Editing a minibinder against tautomerase

Target, tautomerase: MPLVQVKVIEGVFTEAQKQEMIRKLTDAMVSIEGENMRAVTSVIVEEVKSGSWGIGGKALTTADVREIAAGKAPSGPGS

Starting binder: DDKIYRAEVTRIVNGKEVTVIVEVDDDGNVRIEVRIGDKRMVVTFDRNGNPIPRITIRLPDDGITITIMQLIIRSGDNVMFFVSVRFHD

This is the structural model for those sequences.
């Protein structure tokens, strides 16, 4: 069974955005598998509670994700 | 055009060339492209919150599983982004 699993930190994406992920990822999978596979293609979007996603032994929170968005990687002159 | 991050990884999996391309632009869009032989899929997300979601794609007919994960490393005021792509056969 074709499957896409998506994990996101809670509170970062709206319900509408998560539903759009499901639609877009399903369409993308069907573009490879064929339209007949749409009915058996699964897309699961799971929210991880703020503070329950460890990276390098440090917990990633919803606030951390929002701060990263505000101070993200530079768009330098070499773009 | 105004990409701030790009990763491209290619590997032979089950006799097929598999390429994964992840691009992040300065508007906050994440573009993921997967090529398998002559086939490809493309998906774009608004990266509300900036981290690329962890995405696992399983294509059982091709015997391919791909995991795309963003790693975020903090050191004081510095933040670094990495994208890890794993292929499972």
């Amino acid at each position: 069974m074709p499957l896409v699993q998506v994990k996101v930190i809670e509170g970062v994406f709206t319900e509408a955005q998560k539903q759009e992920m499901i639609r877009k990822l399903t369409d993308a999978m069907v573009s490879i598998e064929g339209e007949n596979m749409r009915a058996v293609t699964s897309v699961i979007v799971e929210e991880v509670k703020s503070g329950s996603w460890g990276i390098g032994g440090k917990a990633l929170t919803t606030a951390d994700v929002r701060e990263i968005a505000a101070g993200k990687a530079p768009s330098g002159p070499g773009s | 055009d105004d990409k701030i991050y790009r990763a491209e990884v290619t590997r032979i999996v089950n006799g097929k060339e598999v390429t994964v391309i992840v691009e992040v632009d300065d508007d906050g869009n994440v573009r993921i492209e997967v090529r398998i032989g002559d086939k490809r899929m493309v998906v774009t997300f608004d990266r509300n919150g900036n981290p690329i979601p962890r995405i696992t794609i399983r294509l059982p007919d091709d015997g391919i599983t791909i995991t795309i994960m963003q790693l975020i490393i903090r050191s004081g005021d510095n933040v670094m982004f990495f994208v890890s792509v794993r292929f499972h056969d």

Every structure and binding outcome here comes from computation rather than experiment.

1. Under I55T + P60V, the predicted affinity of the binder falls sharply. In the parent, binder I55 lies in strand 5, which pairs with a target strand, and packs against target V6. Binder P60, just past the strand's end, rests on target M1 and P2. The mutant cannot be placed reliably on the target. Threonine makes a hydrophobic contact more polar and valine removes the proline's backbone restraint, so either edit could be responsible. The starting design remains the parent.

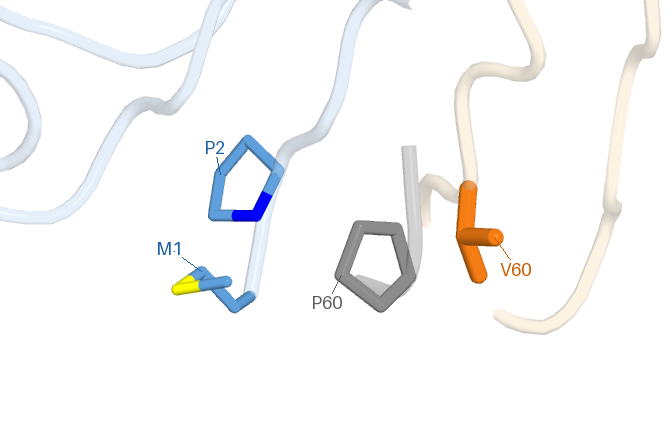
P60V near target M1 and P2, with the mutant laid onto the parent's pose; in the close-ups, the old side chain is gray, the new one orange and target residues blue. Here and below, any dashes link polar atoms that lie close in one sampled model; the text counts only contacts that most of the models share.

2. If V43D + P60G is engineered into the binder, the target is expected to find it a much looser partner. Binder V43, in strand 4, packs against K24 and L25 of a target helix. Aspartate could in principle pair with the lysine, but burying a charge against leucine is costly. Glycine, meanwhile, removes the ring that meets target M1 and P2. No dependable pose emerges, and both edits are discarded.

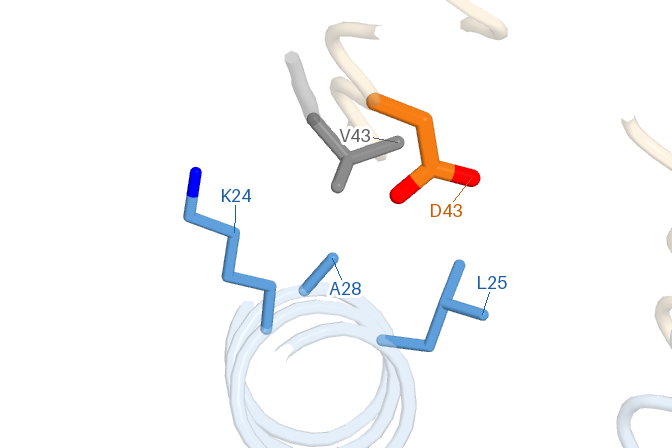
V43D near target K24, L25 and A28, with the mutant laid onto the parent's pose.

3. When M41L + I55P is applied, contact with the target is predicted to weaken greatly. Binder M41, in strand 4, lies against target A28, M29 and I32, and leucine preserves its hydrophobic character. Proline at binder position 55 is the likelier problem, since it lacks a backbone NH and fits poorly in the middle of a paired strand. The mutant has no convincing pose from which to check this, and the parent stays.

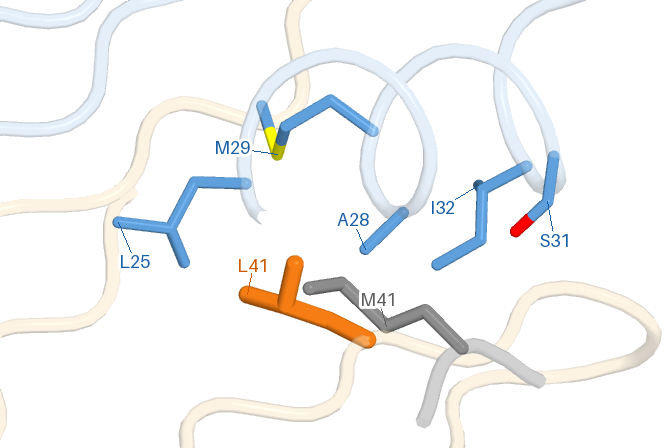
M41L near target A28, M29 and I32, with the mutant laid onto the parent's pose.

4. Under M41Q + R54A, modelled affinity drops steeply. Glutamine brings a polar amide to the hydrophobic helix face that binder M41 covers. In strand 5, binder R54 makes a backbone hydrogen bond with target K7 and packs against target W53. Alanine could keep the bond but would offer little to the tryptophan. Both losses are plausible causes, although the binding mode is too uncertain to separate them. Neither edit is kept.

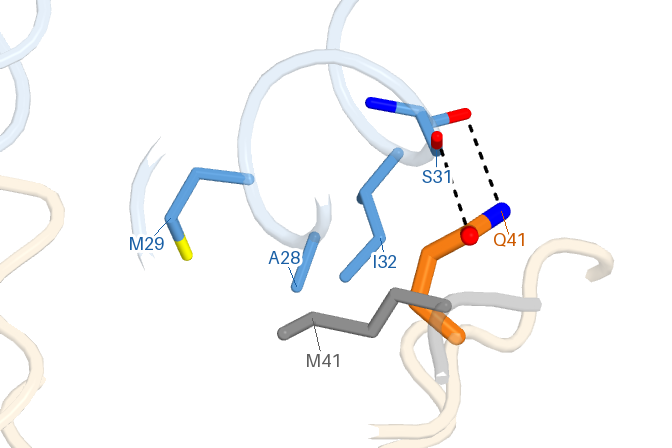
M41Q with target A28, M29, S31 and I32.

5. With P53A + L59F engineered in, the target is predicted to find the binder a tighter partner. Both edits lie in strand 5. Binder P53 packs against target V6, V8 and F13, whereas alanine only grazes target K7, V8 and W53. At binder position 59, leucine meets target M29 and E33, while phenylalanine meets M29 and I32, a more uniformly hydrophobic pair.

The pose also shifts, bringing binder N50 onto target F13, binder P51 onto target I68 and binder I52 onto target W53. Removing the proline may let the strand settle differently, and the aromatic ring may suit the helix better, but the credit belongs to the pair. This mutant becomes the parent.

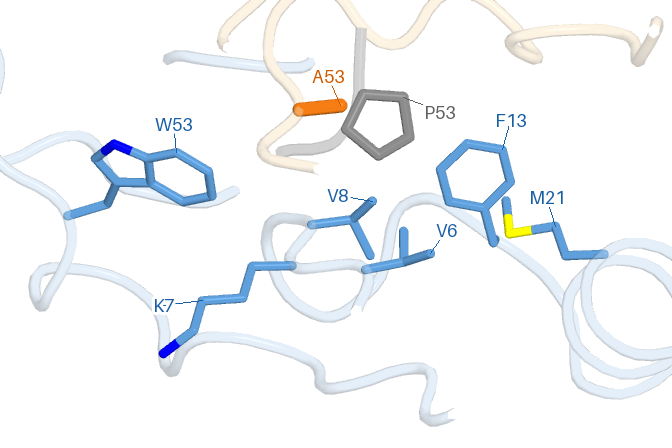
P53A with target V6, K7, V8, F13 and W53.

6. When R40I is applied, the computed strength of binding stays about the same. Binder position 40 is in strand 4, and both arginine and isoleucine merely brush target S31 and I32. A hydrophobic side chain apparently gains little where it hardly reaches the target. The parent keeps R40.

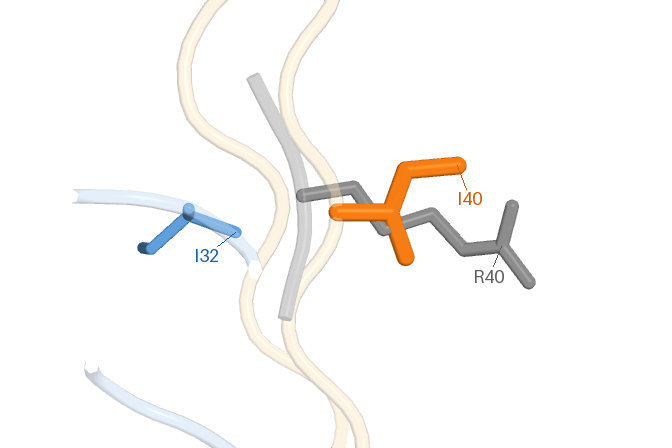
R40I with target I32.

7. Under M41I + N50Y, predicted affinity moves downward. Isoleucine at binder position 41 still touches target A28 and I32 but loses M29, perhaps because it is shorter and branched. In the binder loop, tyrosine at position 50 keeps target F13 and exchanges V12 for M21. Binder V43 also leaves target K24, and binder I52 leaves target I55. This scattered loss of packing may explain the decline, though it cannot be assigned to one edit. Both are dropped.

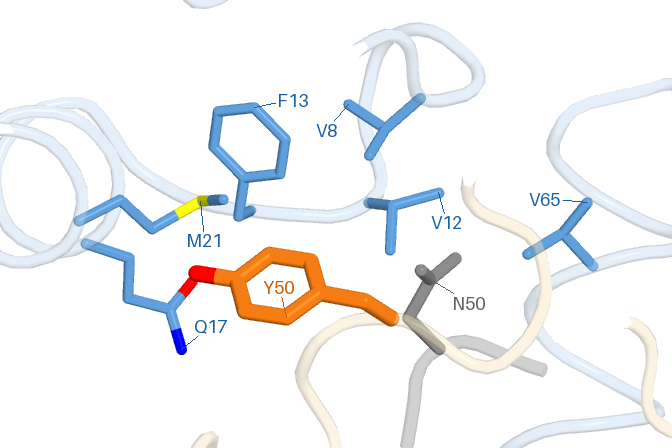
N50Y with target V12, F13 and M21.

8. If T56H + F59H is introduced, the target is expected to find the binder a far looser partner. Binder T56 pairs through its backbone with target Q5, and histidine has less preference for strands than threonine. At binder position 59, histidine retains a ring but presents polar nitrogens to target M29 and I32. Either could unsettle strand 5, and the mutant yields no trustworthy pose. The parent is retained.

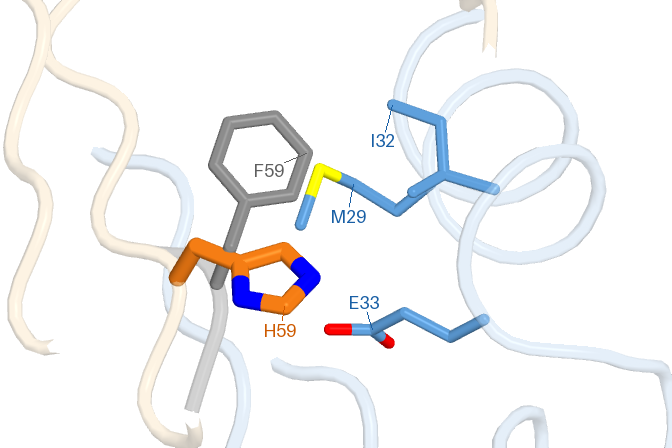
F59H with target M29, I32 and E33.

9. When D46H + R58I is applied, binding is predicted to persist essentially unchanged. Binder D46, in strand 4, has no consistent target contact, and histidine only skims target F13. Isoleucine at binder position 58 preserves the backbone hydrogen bond with target L3 and adds packing against it, while binder I52 picks up target I9. The strand pairing evidently tolerates a different side chain here, but the added contacts bring no clear benefit. Neither edit is carried forward.

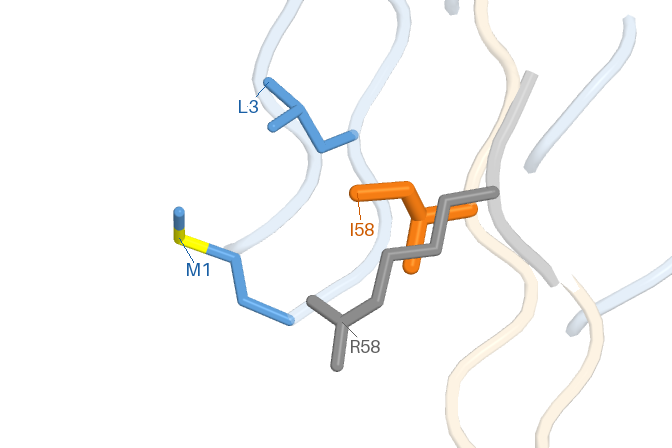
R58I with target M1 and L3.

10. Under I52V + F59E, the binder's computed affinity declines. Shortening binder I52, in strand 5, preserves contact with target W53 and L60 but gives up target I55. Glutamate at binder position 59 abandons target M29 and I32 and sits against target E33, where the negative charges should repel. Binder M41 loses target M29, and binder I57 loses both V4 and M29. Repulsion and thinner hydrophobic packing are reasonable explanations, and the mutant is set aside.

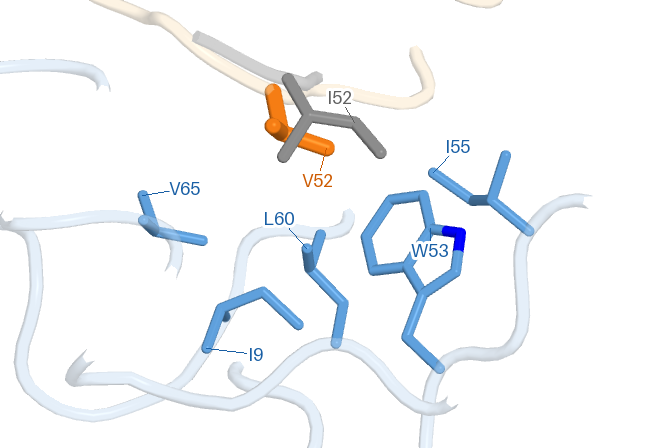
I52V with target W53, I55 and L60.

11. If Y5R + M69F is built in, the target is predicted to find the binder a tighter partner. Binder position 5, in strand 1, makes no lasting target contact with either side chain. In strand 6, binder M69 touches target W53, and phenylalanine extends this to target I55, which binder L71 ceases to touch. A broad ring suits such a hydrophobic patch and is the more direct explanation, although an indirect effect of Y5R cannot be excluded. Both edits pass into the new parent.

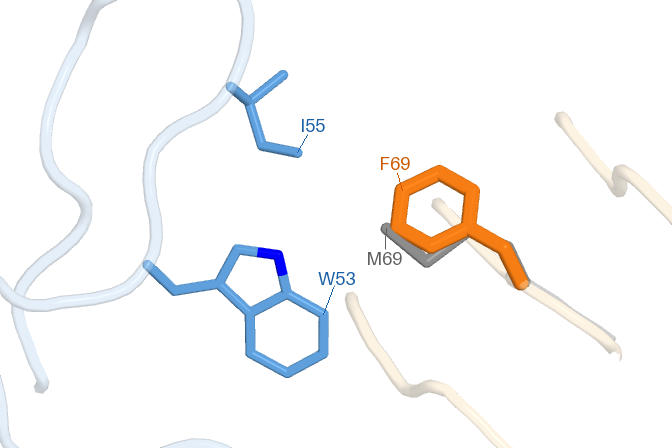
M69F with target W53 and I55.

12. When M41F is applied, modelled binding holds roughly steady. Phenylalanine keeps target A28, M29 and I32 and also reaches L25. Binder P60 gains contact with target E33, but binder I57 loses target M29. The helix face appears to accommodate a larger hydrophobic group, with the gains perhaps offset by the loss. The parent keeps M41.

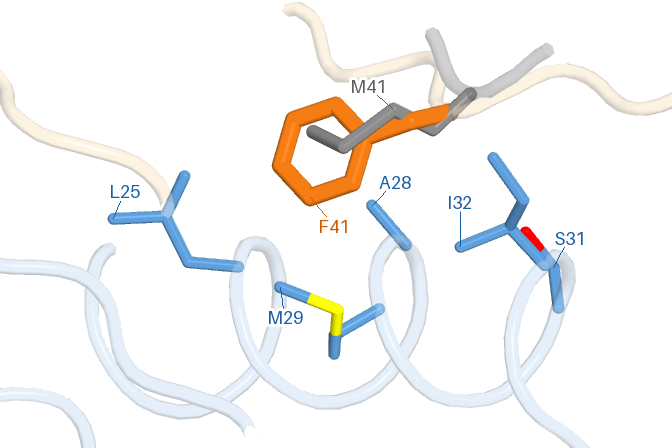
M41F with target L25, A28, M29 and I32.

13. Under I57M + F69Y, predicted affinity scarcely moves. Methionine at binder position 57, in strand 5, meets target V4 and M29 just as isoleucine does. Tyrosine at binder position 69 loses steady contact with target W53 and I55. Elsewhere, binder R40 gains a hydrogen bond to target S31 involving the backbone, and binder F59 reaches target E33. These gains may compensate, and the result suggests that packing at position 69 is not indispensable. The parent is unchanged.

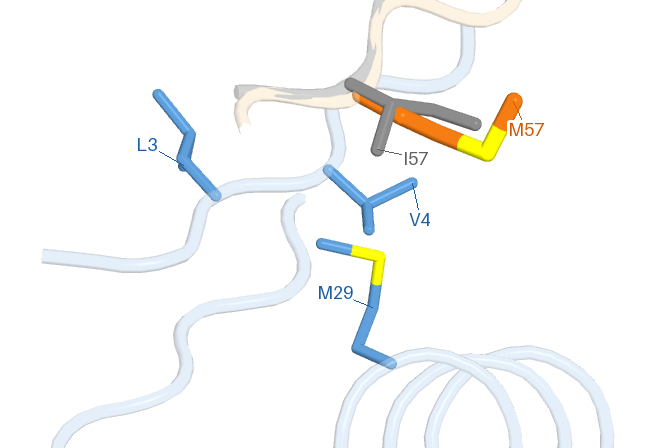
I57M with target L3, V4 and M29.

14. With R40S + N50S engineered in, the target is expected to find the binder much the same partner. Serine at binder position 40 remains at the fringe of target S31 and I32. Serine at binder position 50 keeps target F13 but loses V12. Binder N48 also leaves target F13, while binder P51 gains target A69. Small polar side chains seem acceptable at both edited sites, but neither edit is adopted.

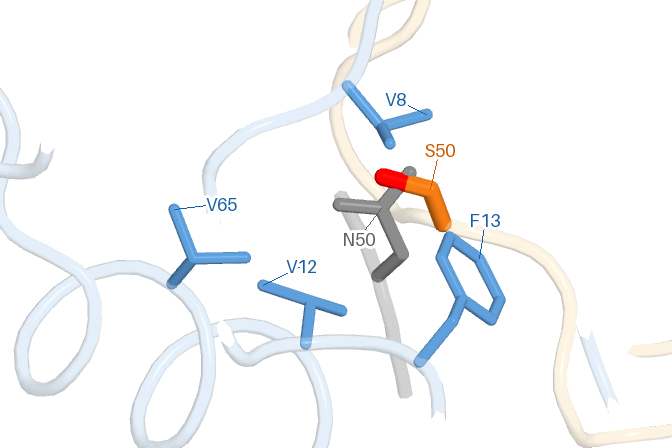
N50S with target V12 and F13.

15. When K39I + F69Q is applied, contact with the target is predicted to weaken. Binder position 39, in strand 4, packs against target I32 as either lysine or isoleucine. Glutamine at binder position 69 loses target I55 and only grazes W53, although binder L71 returns to target I55. Binder N48 loses target F13, and binder D62 moves away from the like charge of target E33.

A polar amide is a poor match for the patch around target W53. Yet mutant 13 loses that packing without a net penalty, so K39I or the surrounding adjustments may also matter. Both edits are discarded.

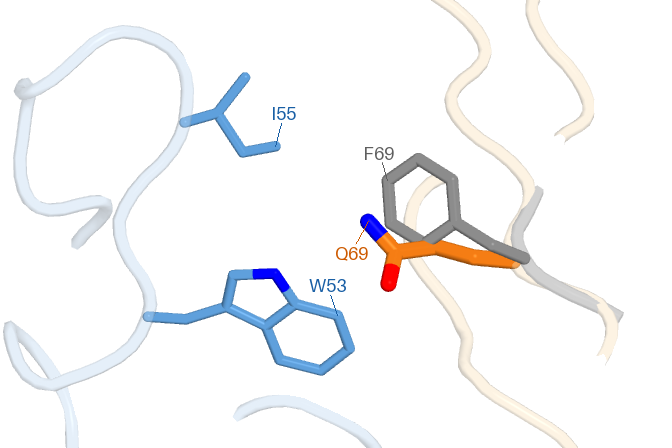
F69Q with target W53 and I55.

16. Under R47A, the predicted affinity of the binder moves upward. Arginine in this binder loop makes only glancing contact with target F13, whereas alanine packs against it. Binder R74 also gains packing against target I68. Removing a long, charged side chain probably lets the loop sit more closely against the aromatic ring. Here the benefit can be assigned to a single edit, and the mutant becomes the parent.

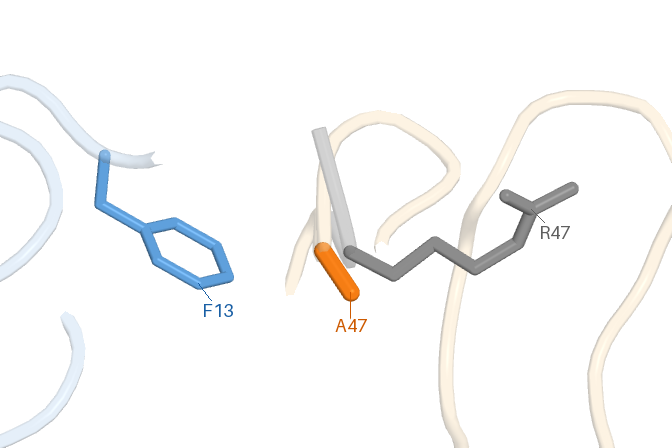
R47A with target F13.

17. If I52L + D61H is engineered into the binder, the target is expected to find it a tighter partner. Leucine at binder position 52 keeps target W53 and I55 but gives up I9. In the loop after strand 5, binder D61 places a negative charge near target E33. Histidine instead forms a hydrogen bond with E33 and packs against both E33 and target M37, while binder P60 also gains contact with E33. Replacing repulsion with a hydrogen bond is the likeliest source of the gain, though the edits are not tested separately. Both are kept.

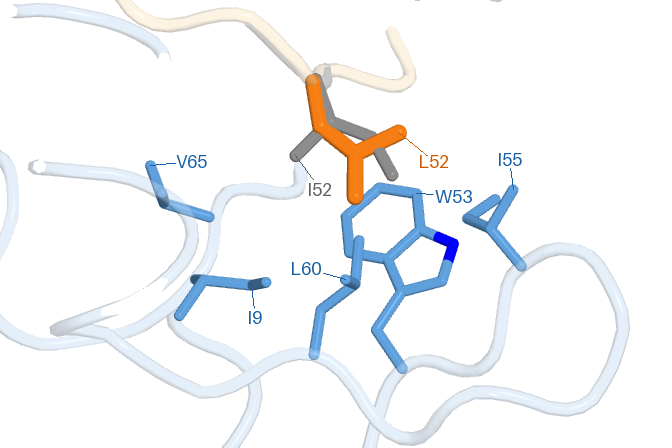
I52L with target I9, W53 and I55.

Mutant 17 is the best design overall. It carries Y5R + R47A + I52L + P53A + L59F + D61H + M69F, has a confidently modelled interface and is predicted to bind far better than the starting design.

Final binder: DDKIRRAEVTRIVNGKEVTVIVEVDDDGNVRIEVRIGDKRMVVTFDANGNPLARITIRFPHDGITITIFQLIIRSGDNVMFFVSVRFHD

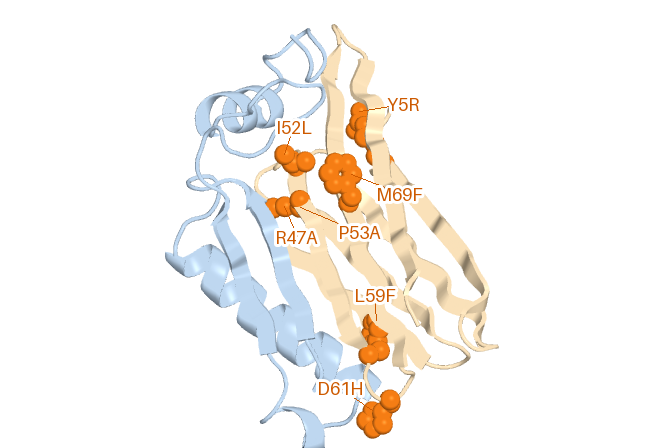
The final complex, with the target in pale blue, the binder in pale orange and side chains that differ from the start as orange spheres.

Against this target, the predictions favor a paired strand flanked by hydrophobic packing. The backbones of binder R54, T56 and R58 bond with target K7, Q5 and L3, while binder I55 and I57 cover target V6, V4 and M29. Isoleucine is tolerated at binder position 58 and methionine at 57. The target helix face from M21 to I32 is matched by hydrophobic side chains at binder positions 41, 43, 45 and 59, with methionine or phenylalanine at 41 and phenylalanine at 59.

Around this core, the favored binder has a small alanine at 47 against target F13, leucine at 52 and phenylalanine at 69 against target W53 and I55, and histidine at 61 as a hydrogen-bond partner for target E33. Alanine at binder position 53 is favored in company with F59, while position 40 accepts varied side chains.

The predictions argue against acidic residues at binder positions 59 and 61 beside target E33, polar or charged replacements at 41, 43, 55 and 59, proline at 55, and loss of P60. These cautions come from paired edits, so they identify likely risks rather than the cost of each substitution alone.